The binder covers a largely helical surface of EspA, a protein from Enterobacterales, where hydrophobic side chains lie between polar and charged edges.

Target sequence: MDTSTATSVASANASTSTSTVYDLGSMSKDEVVQLFNEVGVFQAALLMFAYMYQAQSDLSIAKFADMNEASKESTTAQKMANLVDAKIAEVQSSSNKDAKAKLPQEVIDYIKDPRNGITVSDVKDITVELGAGDLQTVKAAISAKSNNLTTVVNNSQLEIQQMSNTLNLLTSARADIQSLQYRTISAISLGK

The starting design is a 64-residue minibinder: MSLEEFVKLIKKFMEALAENKPEEARKILEEMEEKKKDTPGLIERFIEITKEVLEEVLEEIESQ

This is the structural model for those sequences.
């Protein structure tokens, strides 16, 4: 999927209402209980839902940033795999059945960077000239990373959609509690 | 318990209070306590806080 779902979640976050936003997560239990007793049970529910909304929104923004990074990493992995393919084609087009080629330095640096987490089994030294079989092994390892990253992106899109549904639930629940509060207050005033 | 379930239970609790049905509100508190075991830590913390505050509100209403 794409970034449209995450953008919708960010837009929904921008429409929060009300007066004071308390960071309930940083307050002690006793402090929150005291606050809730001071403002009354309806306002306490609204404060709790506003906090949960903000926390959920922050999580969805962070998840979206992680998804975008994984998407960029997947693109980089595909670029590296394409560079290996060029070397495979070079070796396979040679009349020498024992032809070898060296990986581009960009690919070597990519694989050796521990942040990329690539393990190339059965190739002891990627810095030397490699035959077609070893080149194909290198490509397979890079392609596996690209596929794993694509899976991360797809799972993240589903999670962000679930988070968007939760934000909508919180918005609706806050409106319902405000309506209950007004209905209760109005009934008391009219009744005497 | 998921965040969605927790939000729905709180809404039902508030509806029961607005309708002056403390017995229904108390059953909802009991349901929150039973489901606390499978709840993420943030929601578990809010169940504990909410139960303490709402229990006091219910005792006040029931004593009237």
């Amino acid at each position: 999927m794409d970034t449209s779902t995450a953008t919708s979640v960010a837009s929904a976050n921008a429409s929060t209402s009300t007066s004071t936003v308390y960071d309930l997560g940083s307050m002690s239990k006793d402090e929150v209980v005291q606050l809730f007793n001071e403002v009354g049970v309806f306002q306490a529910a609204l404060l709790m839902f506003a906090y949960m909304y903000q926390a959920q929104s922050d999580l969805s923004i962070a998840k979206f940033a992680d998804m975008n990074e994984a998407s960029k990493e997947s693109t980089t992995a595909q670029k590296m795999a394409n560079l290996v393919d060029a070397k495979i084609a070079e070796v396979q087009s040679s009349s020498n059945k024992d032809a070898k080629a060296k990986l581009p330095q960009e690919v070597i640096d990519y694989i050796k960077d521990p942040r990329n987490g690539i393990t190339v089994s059965d190739v002891k030294d990627i810095t030397v000239e490699l035959g077609a079989g070893d080149l194909q092994t290198v490509k397979a390892a890079i392609s596996a990373k690209s596929n794993n990253l694509t899976t991360v992106v797809n799972n993240s899109q589903l999670e962000i959609q679930q988070m968007s549904n939760t934000l909508n639930l919180l918005t609706s629940a806050r409106a319902d509690i405000q309506s209950l509060q007004y209905r209760t207050i109005s009934a008391i005033s009219l009744g005497k | 318990m998921s965040l969605e379930e927790f939000v729905k239970l709180i809404k039902k609790f508030m509806e029961a209070l607005a309708e002056n049905k403390p017995e229904e509100a108390r059953k909802i508190l009991e349901e929150m306590e039973e489901k606390k075991k499978d709840t993420p830590g943030l929601i578990e913390r809010f169940i504990e806080i909410t139960k303490e505050v709402l229990e006091e509100v219910l005792e006040e209403i029931e004593s009237q």

Binder helix 1 lies across target residues V41 to M52 and T166 to L180, while helix 3 meets the stretch from L24 to M52. All structures and binding changes here are computed, not measured in the lab. Each mutant carries substitutions in the binder and is compared with the working design, the best so far.

## Mutant 1: R45A/F46Y

Binder R45 hydrogen-bonds to the backbone of target L24 and M27, and F46 rests against target L24, M48, Y51 and M52. Does R45A/F46Y weaken the interaction?

Prediction: Yes, it weakens, and the starting design stays. A45 loses the hydrogen bonds, Y46 keeps only target Y51 and M52, and binder F6 and I10 lose target M48. Removing arginine or adding a hydroxyl to a hydrophobic patch could each be responsible.

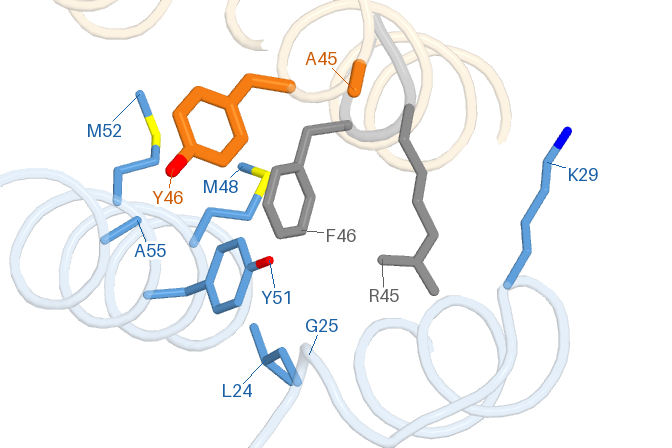
R45A/F46Y near target L24, M48, Y51 and M52, with old side chains gray, new ones orange and target residues blue. The close-ups each come from a single predicted structure, whose polar contacts are dashed; the text goes by what most predictions agree on, which may be fewer bonds.

## Mutant 2: V57H

Binder V57, on helix 3, only grazes target V41. Would V57H compromise the binder's hold?

Prediction: Unlikely; the hold would probably tighten, and V57H is carried forward. Histidine settles against target V41, apparently spanning a gap that valine leaves open.

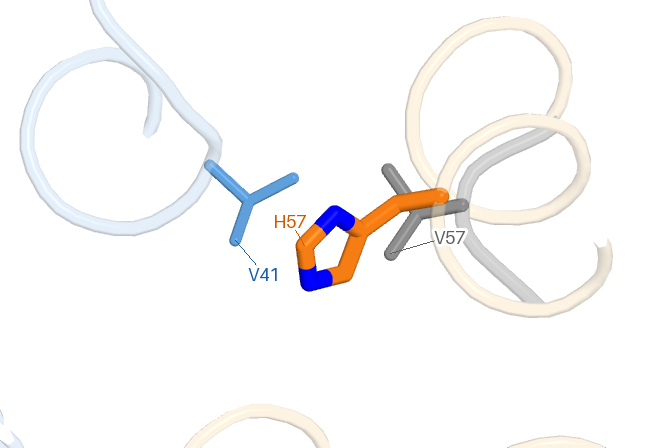
V57H beside target V41.

## Mutant 3: E19D/T50I

Binder E19 has no lasting target contact, and T50 just brushes target M48. Would E19D/T50I bind less well than the working design?

Prediction: No, it would bind better, and both substitutions are kept. D19 forms a salt bridge with target R183, while I50 nestles against target F36 and M48. Charge pairing and added hydrophobic contact may both help.

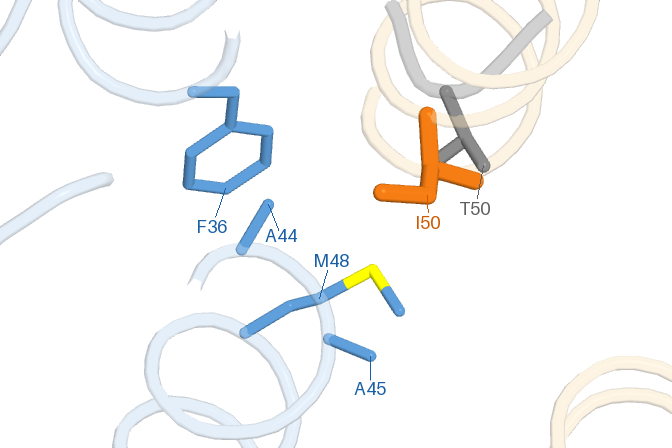
T50I among target F36, A44, A45 and M48.

## Mutant 4: A18W

Binder A18, on helix 1, sits against target L180. Does A18W disrupt association?

Prediction: Yes, severely, so alanine stays. Tryptophan reaches target F42, L180, Q181 and T184, but binder D19 loses its salt bridge to target R183. Despite its extra contacts, the bulky ring probably crowds a close approach between helices.

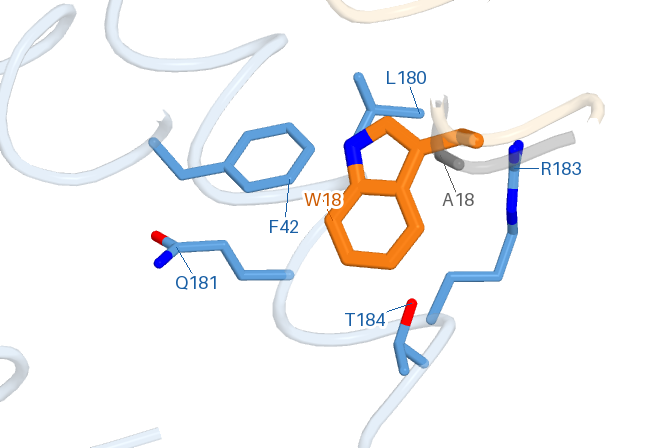
A18W near target F42, L180, R183 and T184.

## Mutant 5: I10E/K11L

Binder I10 touches target M48 and F49, while K11 lies along target A173 and D176, forming a salt bridge with the latter. Verdict on I10E/K11L?

Prediction: Neutral, and neither is adopted. E10 keeps the same neighbours; L11 gives up the salt bridge but adds target I177. A gain from leucine could mask a cost from placing charge beside hydrophobic residues.

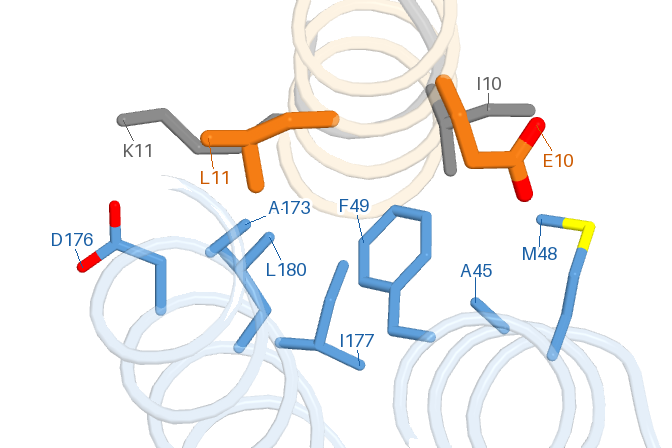
I10E/K11L near target M48, F49, D176 and I177.

## Mutant 6: E48N/V53I

Binder E48 skims target K29, and V53 fits against target V33 and F36. Does E48N/V53I weaken the interaction?

Prediction: Yes, it weakens, and the pair is dropped. N48 makes no lasting contact. I53 additionally reaches target N37, which loses its hydrogen bond with binder E56. Binder E52 also leaves target V33, although L42 gains target Y51. Isoleucine may nudge the helix, or the lost charge may matter.

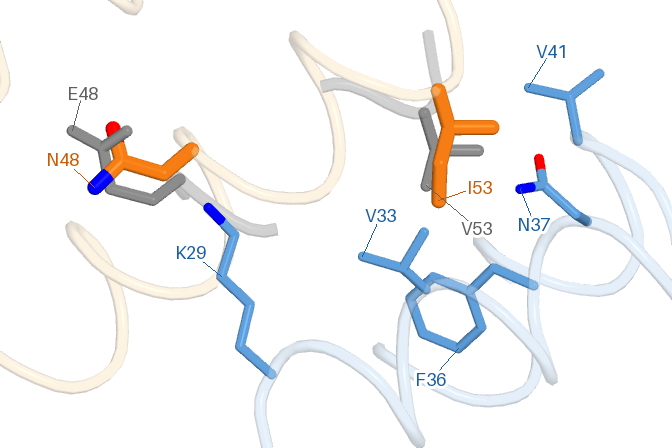
E48N/V53I near target K29, V33, F36 and N37.

## Mutant 7: K8L/F46V

Binder K8 has no stable partner on the target, whereas F46 sits among target L24, M48, Y51 and M52. Would K8L/F46V compromise the hold?

Prediction: Yes, probably by a wide margin, so neither is kept. L8 hardly reaches target L169, and V46 loses target L24 and M52. Valine likely underfills the ring's space, though its effect is not isolated.

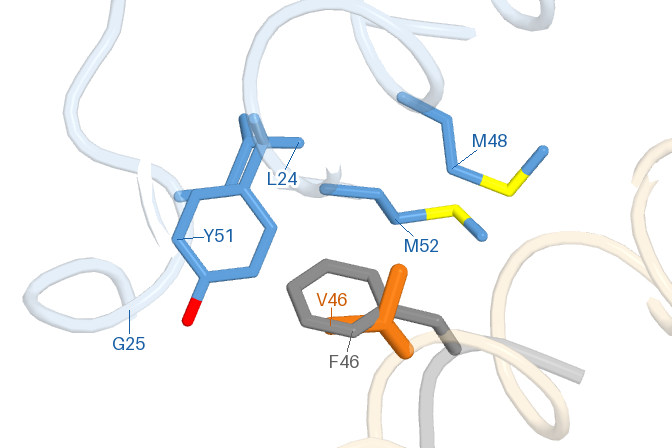
F46V among target L24, M48, Y51 and M52.

## Mutant 8: F6H/E52D

Binder F6 leans on target M48 and M52, and binder E52 on target V33. Would F6H/E52D bind less well?

Prediction: Yes, far less well, and it is set aside. D52 gains a salt bridge with target K29, but H6 makes no lasting contact and binder F46 loses target M52. Polar histidine seems a poor partner for the methionines, although E52D may share the cost.

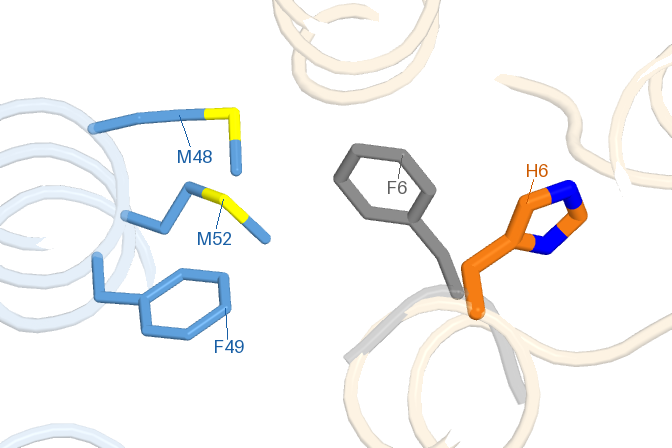
F6H near target M48, F49 and M52.

## Mutant 9: E4N/I10M

Binder E4 touches target L169, and I10 meets target M48 and F49. Does E4N/I10M disrupt association?

Prediction: No, association is essentially unaffected, and the working design stands. N4 adds a hydrogen bond to target T166, and M10 keeps both neighbours, plausibly because methionine is also hydrophobic. Helix 1 gains contacts elsewhere without evident benefit.

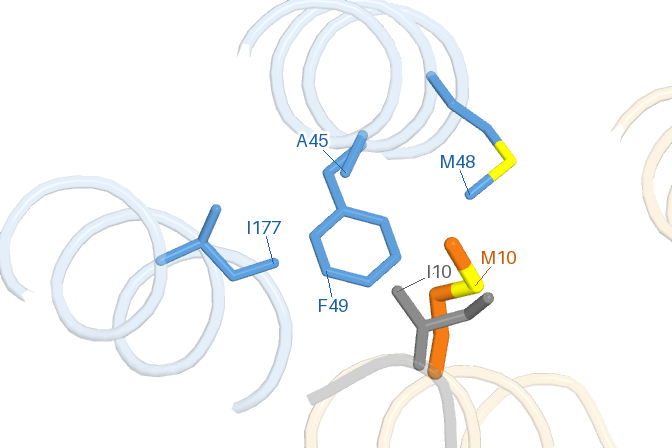
I10M beside target M48 and F49.

## Mutant 10: L3M

Binder L3 contacts target M52 and T166. Verdict on L3M?

Prediction: Neutral, so leucine remains. Methionine touches the same residues, suggesting that a similarly sized hydrophobic side chain serves equally well.

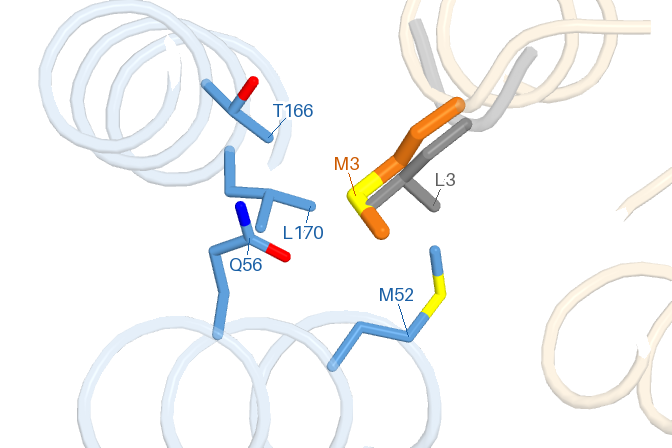
L3M near target M52 and T166.

## Mutant 11: F46I/E52D

Binder F46 spans target L24, M48, Y51 and M52, while E52 adjoins target V33. Does F46I/E52D weaken the interaction?

Prediction: Yes, greatly, and both are discarded. I46 loses target Y51 and M52, D52 only brushes target K29, and binder E56 loses its hydrogen bond to target N37. Like tyrosine and valine, isoleucine covers only part of the patch, which may explain the decline. However, E52D also appears in another much poorer mutant.

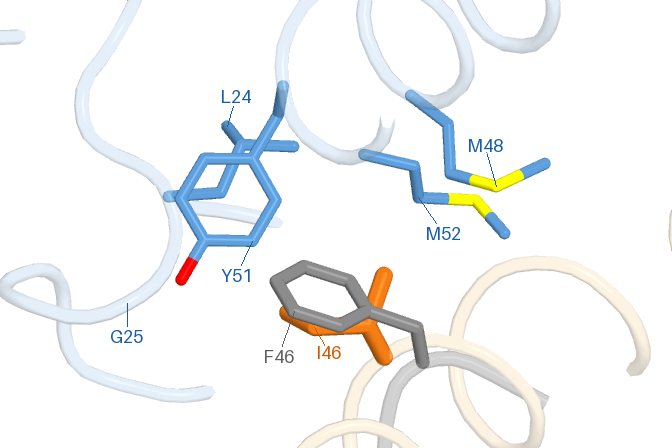
F46I among target L24, M48, Y51 and M52.

## Mutant 12: I50F

Binder I50 lies against target F36 and M48. Would I50F compromise the hold?

Prediction: Unlikely; the hold probably stays the same, and isoleucine is retained. Phenylalanine additionally reaches target A44 and A45. The site seems to have room for a ring without rewarding it.

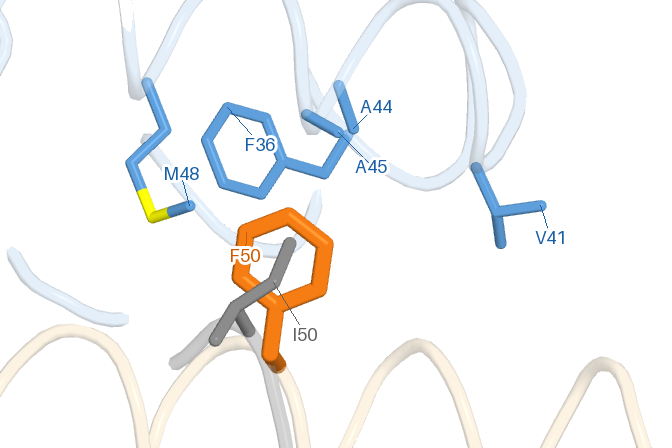
I50F among target F36, A44, A45 and M48.

## Mutant 13: E56S

Binder E56 hydrogen-bonds to target N37. Would E56S bind less well?

Prediction: No, about as well, and the working design is unchanged. Serine loses the bond, which evidently contributes little, perhaps because water can replace it. Losing this bond alone is therefore unlikely to explain mutants 6 and 11.

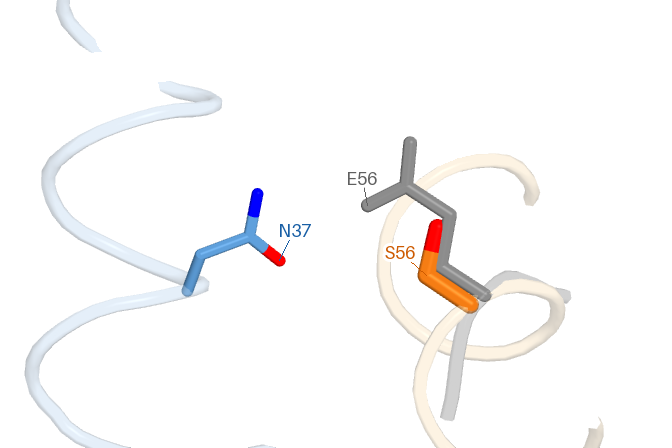
E56S beside target N37.

## Mutant 14: K11V/E15R

Binder K11 touches target A173 and pairs with target D176, while E15 rests on target L180. Does K11V/E15R disrupt association?

Prediction: No, association is promoted, and both are carried forward. V11 trades target D176 for I177 while keeping A173, R15 stays on target L180, and binder K8 gains target L169. Hydrophobic contact may compensate for the salt bridge, and arginine may suit the region around acidic target D176, but their shares are unresolved.

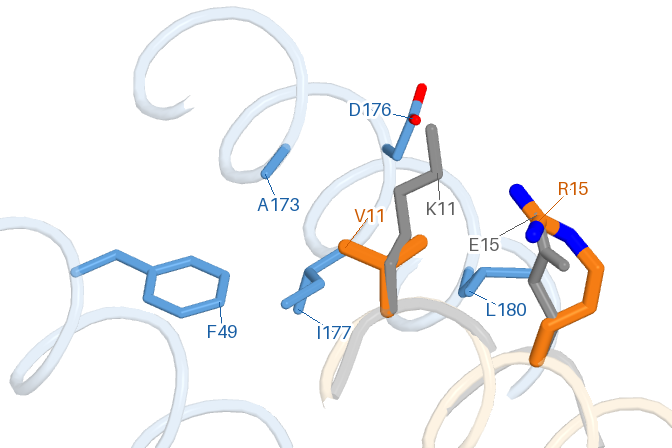
K11V/E15R near target A173, D176, I177 and L180.

## Mutant 15: K27R/I49V

Binder K27, on helix 2, makes no regular target contact, while I49 touches target K29, V32 and F36. Verdict on K27R/I49V?

Prediction: Neutral, and neither is taken up. R27 still has no target partner, and V49 keeps isoleucine's neighbours while adding target V33. Both substitutions conserve their chemistry, which probably explains the tolerance.

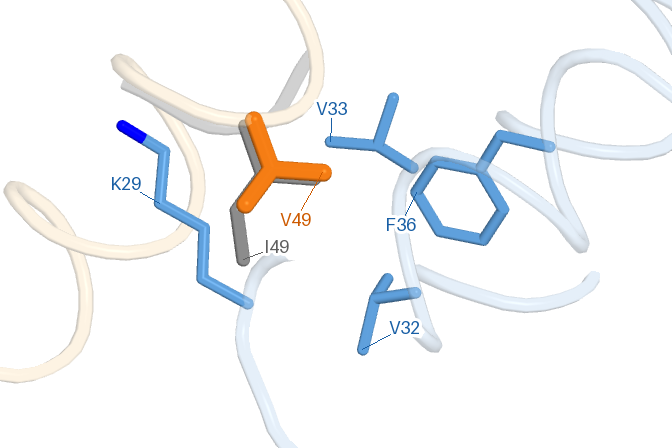
I49V among target K29, V32, V33 and F36.

## What this target wants

The best design is mutant 14, which carries K11V/E15R/E19D/T50I/V57H. It is predicted to bind far better than the start, with a confidently modelled interface.

Final sequence: MSLEEFVKLIVKFMRALADNKPEEARKILEEMEEKKKDTPGLIERFIEIIKEVLEEHLEEIESQ

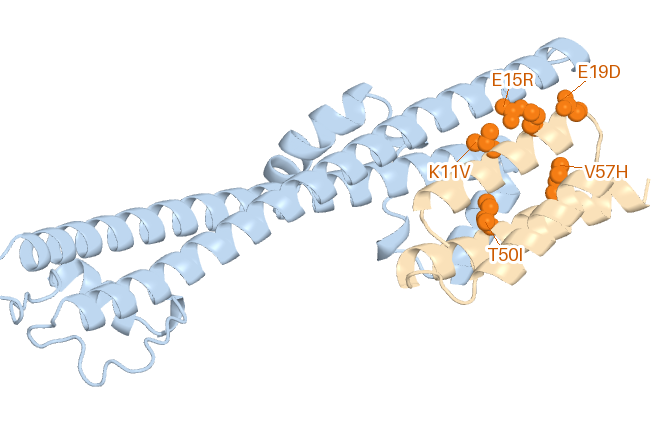
The final complex, with the target pale blue, the binder pale orange and side chains that differ from the start shown as orange spheres.

The predictions favor a hydrophobic centre, with binder F6 and F46 against target M48 and M52. Every mutant replacing either ring fares worse, though each carries a second substitution. Around them, binder L3, V7, I10 and M14 on helix 1 and I49, I50, V53 and L54 on helix 3 supply further hydrophobic contact. Positions 3, 10, 49 and 50 tolerate the hydrophobic alternatives tried.

Toward the edges, the predictions favor histidine at binder position 57 against target V41 and small alanine at 18 against target L180. They also favor two pairs: D19, facing target R183, together with I50, and V11 together with R15. Binder R45 retains its hydrogen bonds to the target backbone, whereas the bond from E56 and the salt bridge from K11 appear dispensable.

The predictions argue against bulk at binder position 18 and, less certainly, against smaller or more polar residues at 6 and 46, E52D, and the E48N/V53I pair. Additional contacts alone do not ensure better predicted binding.